# A nanobody on the helices and loop of a stress-response barrel

The surface this nanobody covers combines helices with an exposed loop, offering aromatic rings, prolines and leucines among charged side chains. It belongs to a stress-response A/B barrel domain-containing protein from Aspergillaceae.

Target: MQVTHIVLLQFNPDVTPMERQNIANKIKALREECLWPETSKPYIVSIKGGADVSVEGLQNGISHAFVFVFENIEHRDYFVKSDPAHLLLLQGVKSSLAKVQVVDFVDGEVA

Starting nanobody: QVQLQESGGGLVQPGGSLRLSCAASGLTLSKYHASWYRQAPGKERELVATTLPRSGSTQYADSVKGRFTISRDNAKNTVSLQMNSLKPEDTAVYYCNLHRERSGRLQEYWGQGTQVTVSS

Predicted structure:
């Protein structure tokens, strides 16, 4: 069953708009850079994301969101725990982020 | 019994070079991601370089791109890290790591580490 992986983030105040765009580009590039070990092919179904454009005032400091779709739990687990492209991105950007929230779900699984 | 043995560390001047080697036994290297990590005193362990099992594709931390080169020799079951233009910031214990994931199970092995010291 597909897994939806939601990343909500807030940049530190000193991160410039150009740096924010660069980081966002790197996150979206993971679609092509994250390769499955046995096939050496991309395994992330999709990545969508961008700056918050909500109008309700409920973003609670979050400025950007990224939504990943994985074909299954095994792919999501590999991405989070082991994928070197993902790990290198996290290592390089962690000092630029003031807040990160992550929620994962399988569509229709509510209890 | 799986064992990873690093070698090639030492003391070097800034701008110098070192070549680290990791000899693996008890497994078939070609089936694993091969990576080098490093850890400086008081800091978290960080990924430095990795090479993928099938394609041989390489990935590097931004801090070492253009200076470090990871390579593997599957026939000799060894992974190497050529480190050029070394800086004091590269001072750390360097660890060889091999991993793969099958059916949701991570198989991961670490070496004991080799010290690299870059000082003027």
């Amino acid at each position: 069953m597909q897994v939806t992986h939601i990343v909500l983030l807030q940049f530190n105040p000193d991160v410039t708009p150009m740096e924010r765009q660069n980081i966002a580009n790197k996150i979206k590039a993971l679609r092509e850079e994250c390769l499955w070990p046995e096939t050496s092919k991309p395994y992330i179904v999709s990545i969508k994301g961008g700056a918050d454009v909500s109008v309700e005032g409920l973003q609670n400091g979050i400025s950007h969101a990224f939504v990943f779709v994985f074909e299954n739990i095994e792919h999501r687990d590999y991405f989070v725990k082991s994928d070197p492209a993902h790990l290198l991105l996290l290592q390089g950007v962690k000092s630029s982020l003031a807040k990160v929230q992550v929620v994962d779900f399988v569509d229709g699984e509510v209890a | 019994q799986v064992q990873l043995q690093e070698s090639g560390g030492g003391l070097v001047q800034p701008g110098g070079s070192l070549r680290l080697s990791c000899a693996a036994s008890g497994l078939t290297l070609s089936k694993y991601h091969a990576s080098w990590y490093r850890q400086a005193p008081g800091k978290e362990r960080e990924l430095v370089a990795t090479t993928l099992p099938r394609s041989g594709s390489t990935q590097y931390a931004d801090s070492v791109k253009g200076r470090f080169t990871i390579s593997r020799d599957n026939a000799k079951n060894t992974v190497s890290l050529q480190m050029n233009s070394l800086k004091p910031e590269d001072t750390a214990v360097y660890y060889c790591n091999l991993h793969r994931e099958r059916s949701g199970r991570l198989q991961e092995y670490w070496g004991q580490g080799t010290q690299v010291t870059v000082s003027s």

All structures and outcomes here are model predictions, untested by experiment. Residues are numbered sequentially along each chain, without an antibody numbering scheme. Each design edits the current lead, initially the starting nanobody, and is compared with it.

## The CDRs around target Y78 and P37

Binder H99, in CDR3, only grazes target Y78 and S82. What does H99E do? It is predicted to impair binding, and the start remains the lead. No reliable pose emerges, so contacts offer no explanation, though a negative charge may sit poorly beside an aromatic ring.

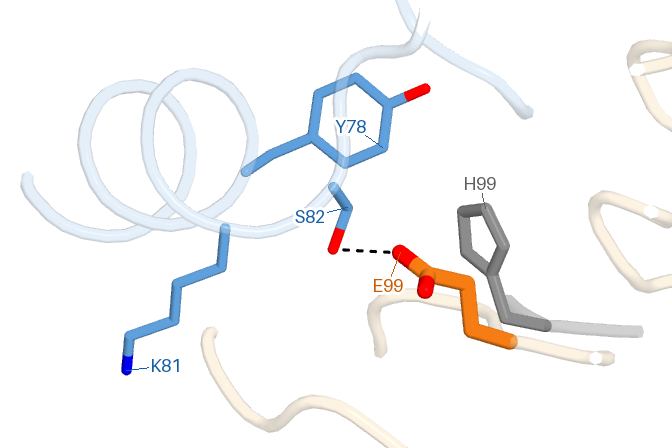
H99E near target Y78, K81 and S82, with the old side chain gray, the new one orange and target residues blue. Each close-up shows one of several predicted models, with close polar atoms joined by dashes; a bond that most other predictions lack is treated as absent in the text.

In CDR2, binder P53 rests against target P37. How does the larger side chain of P53I fare? This design is a poorer predicted binder and is dropped. Its placement is uncertain; proline's restraint on the backbone may help shape CDR2.

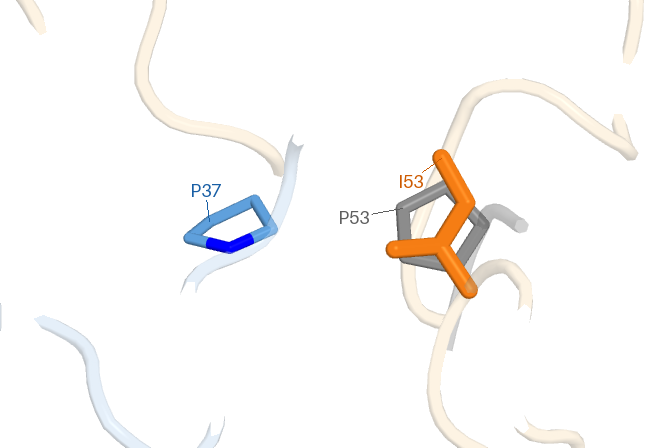
P53I beside target P37.

Binder G104, in CDR3, brushes target E74. What happens with G104I? Predicted binding is about the same, so the lead stands. Isoleucine skims target K81, while binder S55 gains a hydrogen bond to target S40 and binder E101 a salt bridge to K81, without evident benefit.

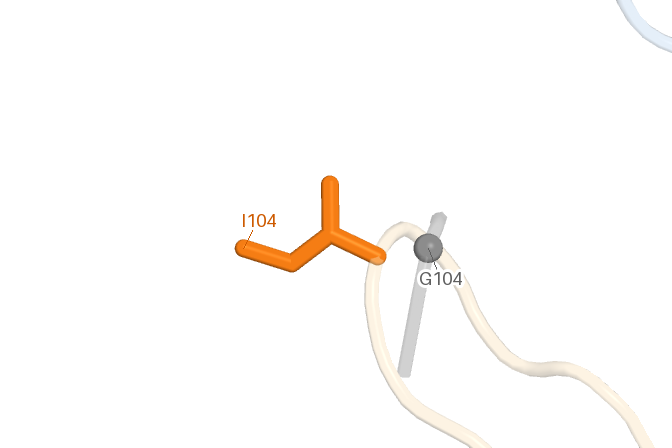
G104I, with the old binder laid onto the new pose and no target residue close enough to draw.

Back at the proline facing target P37, what about P53V? It is computed to be unfavorable and is set aside, again without a dependable pose. Both branched replacements fare worse, suggesting that greasiness cannot substitute for the proline ring.

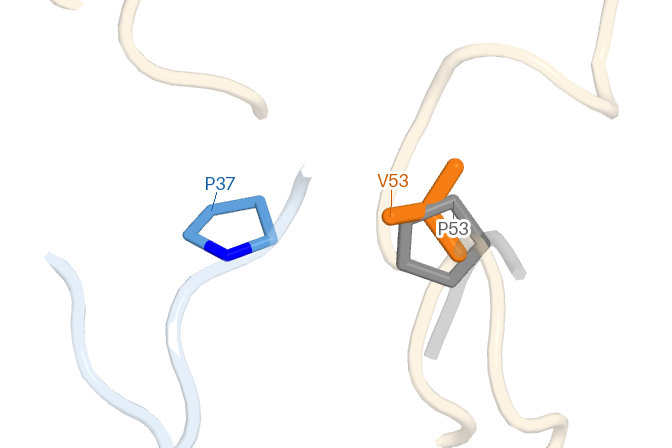
P53V beside target P37.

Binder L52, in CDR2, lies against target L35. Does L52S change matters? Predicted binding hardly moves, and the lead is unchanged. Serine makes no lasting contact, but binder H99 settles against target Y78 and P84, and binder E101 against target P37, perhaps compensating.

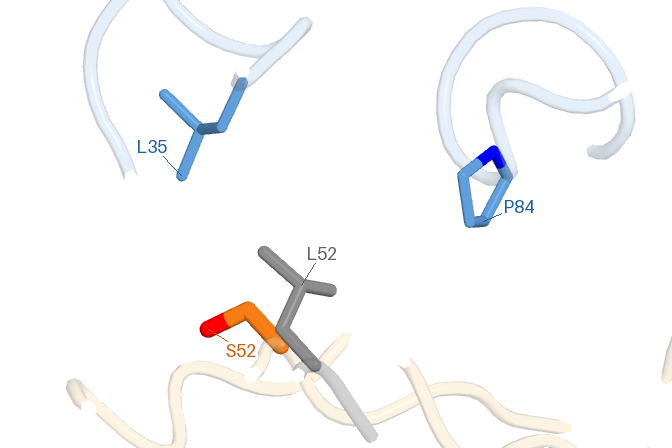
L52S with target L35 and P84.

## Along CDR3

Binder E101 leans on target Y78. What follows from E101A? It is predicted to boost binding greatly and becomes the current lead. Alanine nestles against target W36 and P37. Binder H99 now meets target Y78, framework L47 reaches target L87, and binder S103 forms a backbone hydrogen bond with target E38. Binder H33 loses its hydrogen bond to Y78, and binder R54 its packing against E38. A small, uncharged side chain probably suits this hydrophobic spot, which has acidic target residues nearby.

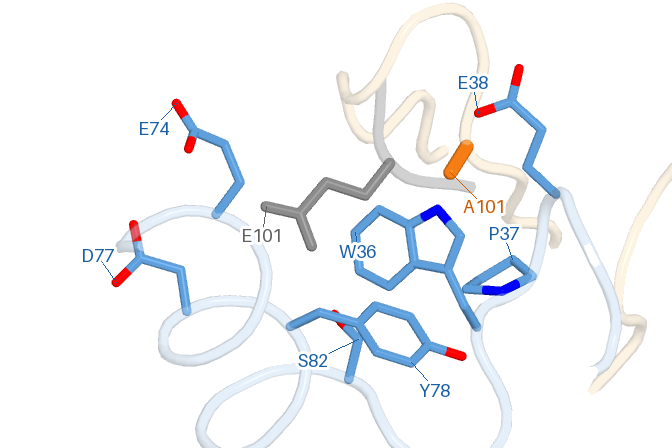
E101A among target W36, P37, E38, E74 and Y78.

In this lead, binder G104 lightly touches target W36, E38 and E74. How does G104Y compare? It is a far poorer predicted binder and is discarded. The model cannot place it with confidence; there may be no room for a ring here.

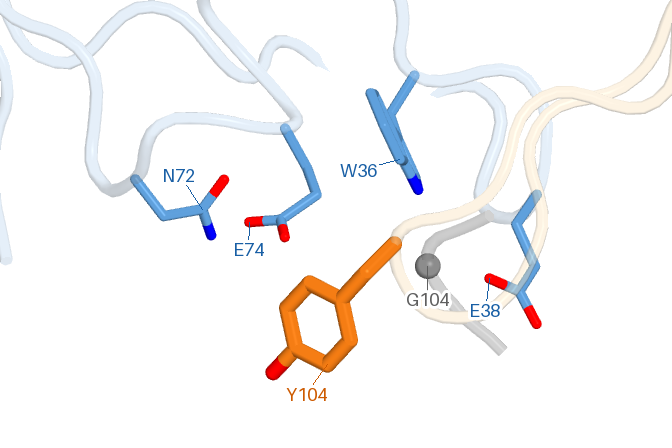
G104Y laid onto the earlier design's pose, near target W36, E38, N72 and E74.

Binder L106 sits against target Y78. Does the shift in branching from L106I matter? The edit is computed to be roughly neutral and is not kept. Isoleucine retains the contact, so either shape seems to serve.

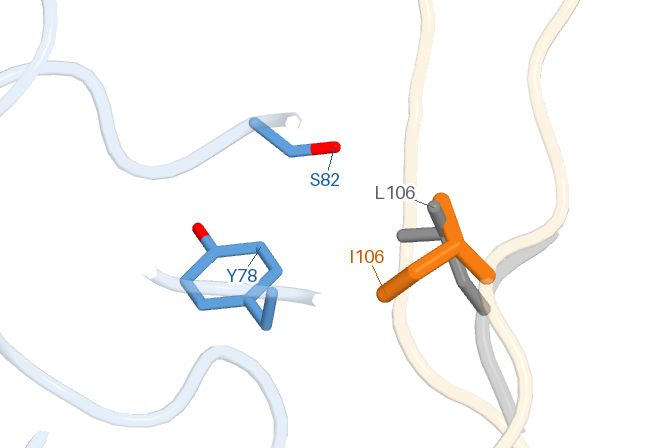
L106I with target Y78 and S82.

## CDR2 and CDR3 along the target's loop and helices

By now, binder L52 has no persistent contact with the target. What does L52Y bring? It is predicted to improve binding, and this design, E101A+L52Y, takes the lead. Tyrosine grazes target E33, P84 and A85, and binder Q59 gains contact with target L88. The ring may fill space between loop and helix, though such light contacts explain little.

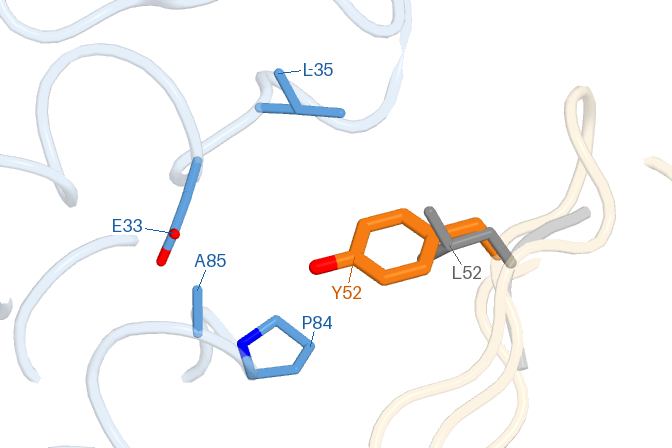
L52Y with target E33, L35, P84 and A85.

Nearby, binder R54 skims target E38 and S40. How does R54Y do? Predicted binding stays level, and the lead holds. Tyrosine just reaches S40, suggesting that arginine's charge contributes little.

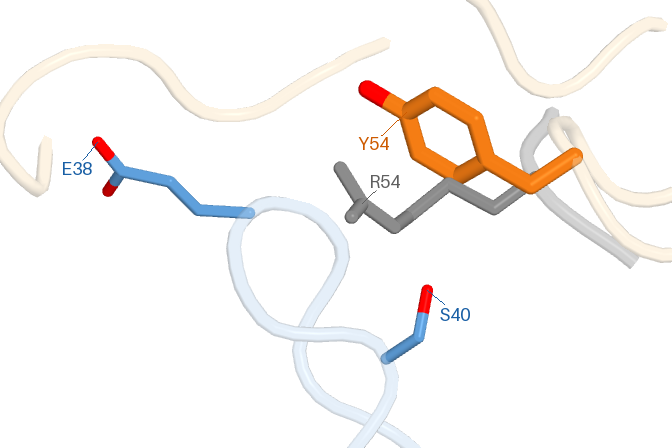
R54Y beside target E38 and S40.

Binder H99 now both presses against target Y78 and hydrogen bonds to it. What is the effect of H99Q? It is predicted to diminish binding sharply and is not adopted. Glutamine only brushes Y78 and S82. Binder Y52 gains target L35, but binder L47 and Q59 lose target L87 and L88, respectively. Since glutamate also fared worse, histidine's flat ring probably matters beyond its polarity.

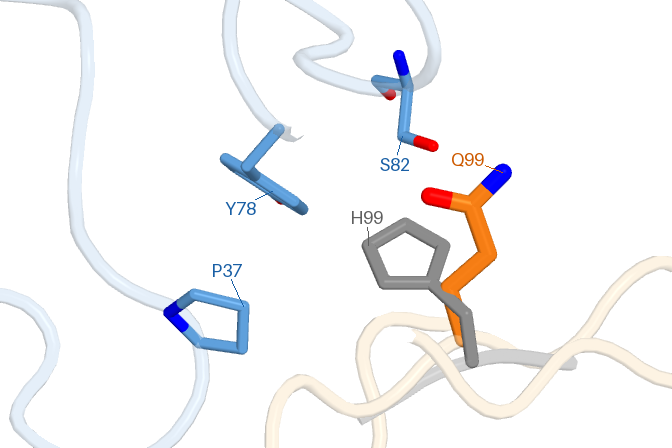
H99Q with target P37, Y78 and S82.

Binder Y52 lightly contacts target E33, P84 and A85. What comes of the smaller ring in Y52H? The edit is computed to be strongly unfavorable, so tyrosine stays. Histidine lies against target L35, P37 and S40, hydrogen bonding to S40, and binder R54 regains packing with target E38. However, binder Q59 loses target L88, binder L106 loses target Y78, and binder S103 loses its bond to E38. Local gains may come at the expense of the wider fit.

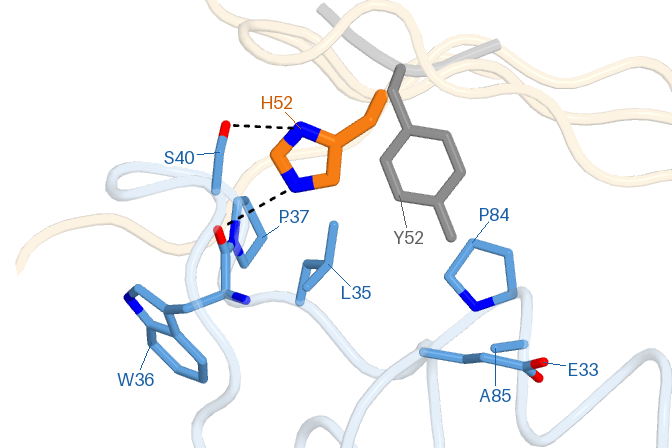
Y52H among target E33, L35, P37, S40 and P84.

Binder G104 still grazes target W36, E38 and E74. What about a flexible polar side chain, through G104Q? This is a much poorer predicted binder, leaving the lead in place. Glutamine rests on E74 and binder Y52 meets target L35, but the S103 backbone bond to target E38 disappears. Isoleucine was tolerated before E101A, so the need for glycine may arise only once CDR3 sits closer to the target loop.

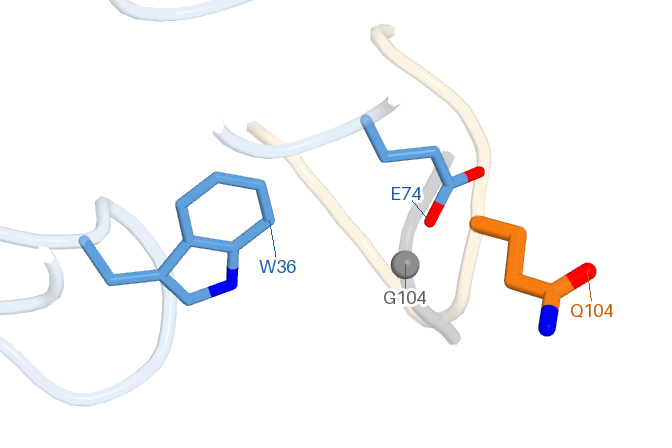
G104Q near target W36 and E74.

## CDR1 and CDR2 around target P84 and L35

Binder H33, in CDR1, contacts target P37 and P84. Where does H33V lead? It is predicted to improve binding and joins the current lead. Valine keeps P37, while binder Y52 settles against target L35 and P84, and binder R54 against target T39. Binder Q59's contact with target L88 and the S103 bond are lost, so those losses alone cannot explain the earlier setbacks. The smaller side chain plausibly makes room for the tyrosine.

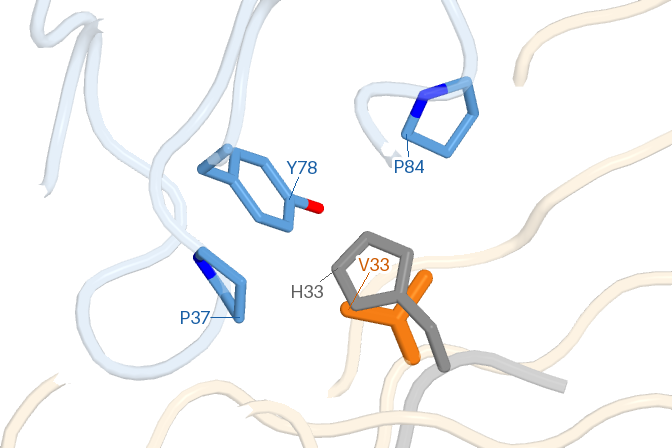
H33V with target P37, Y78 and P84.

Binder T50, in CDR2, rests on target P84. How does T50I play out? It is computed to be unfavorable, and threonine stays. Isoleucine touches target P84 and L88, and binder Y37 reaches target L87. But binder Y52 loses P84, and binder Q59 loses both its packing and its hydrogen bond with target A85. The extra bulk seems to displace its neighbors.

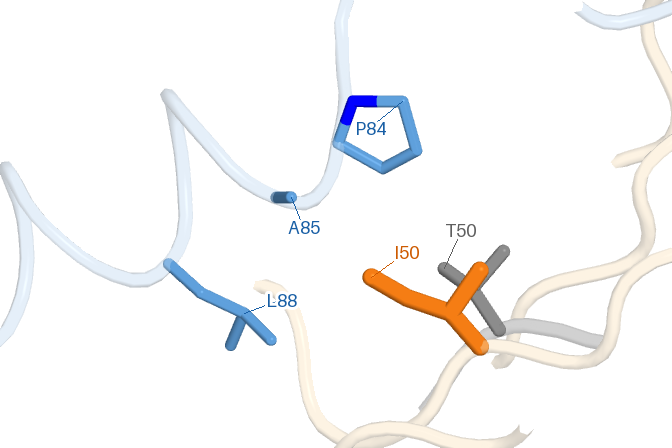
T50I with target P84, A85 and L88.

Binder S57, in CDR2, is just within reach of target L35. What does S57I change? Predicted binding is essentially unaltered, and the edit is left out. Isoleucine lies against L35, but binder R54 loses hydrogen bonds to target E38 and S40, and binder Q59 its bond to target A85, perhaps canceling the gain.

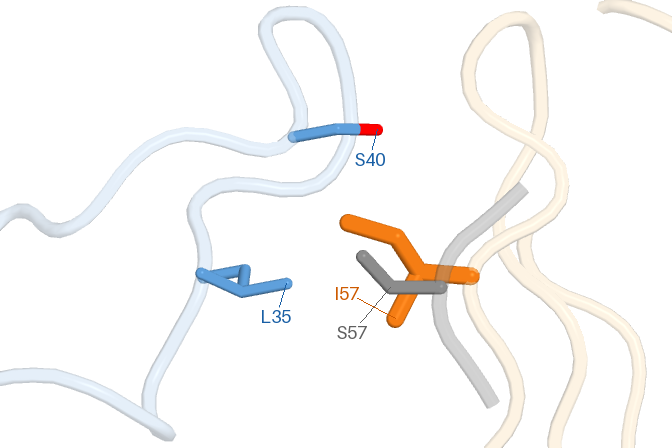
S57I near target L35 and S40.

## The whole interface

The best design is H33V+L52Y+E101A, a far better predicted binder than the start, with a confidently modelled interface.

Final nanobody: QVQLQESGGGLVQPGGSLRLSCAASGLTLSKYVASWYRQAPGKERELVATTYPRSGSTQYADSVKGRFTISRDNAKNTVSLQMNSLKPEDTAVYYCNLHRARSGRLQEYWGQGTQVTVSS

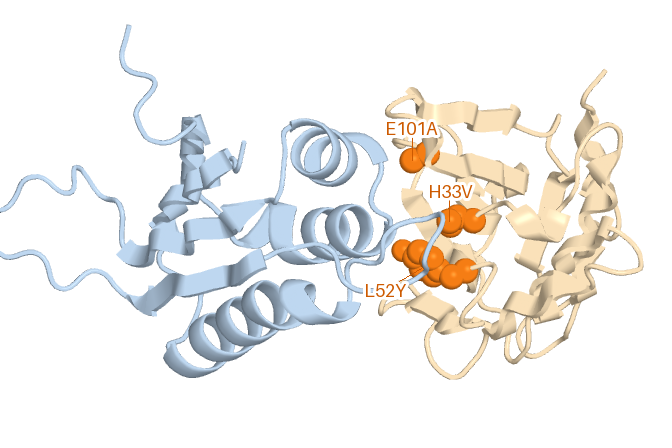
The final complex, with the target pale blue, the binder pale orange and side chains that differ from the start as orange spheres.

The predictions favor small nonpolar side chains against the target's loop: alanine at binder position 101 for W36 and P37, and valine at 33 for P37. They favor tyrosine at binder 52, spanning target L35 and P84, and histidine at 99 against target Y78, along with the original P53, T50 and, in the later leads, G104. Binder positions 54, 57 and 106 tolerate the replacements tried.

The modelled interface also rests on residues never edited. Binder L47 covers target P84 and L88, binder Q59 hydrogen bonds to the backbone of target E33 and A85, and binder E44 and D62 form salt bridges with target K94 and K26, respectively.

The predictions argue against glutamate at binder 99 or 101, glutamine at 99, histidine at 52, branched replacements at 53, and added bulk at 50 or, alongside A101, at 104. On this surface, a new contact is worth judging by what it costs its neighbors.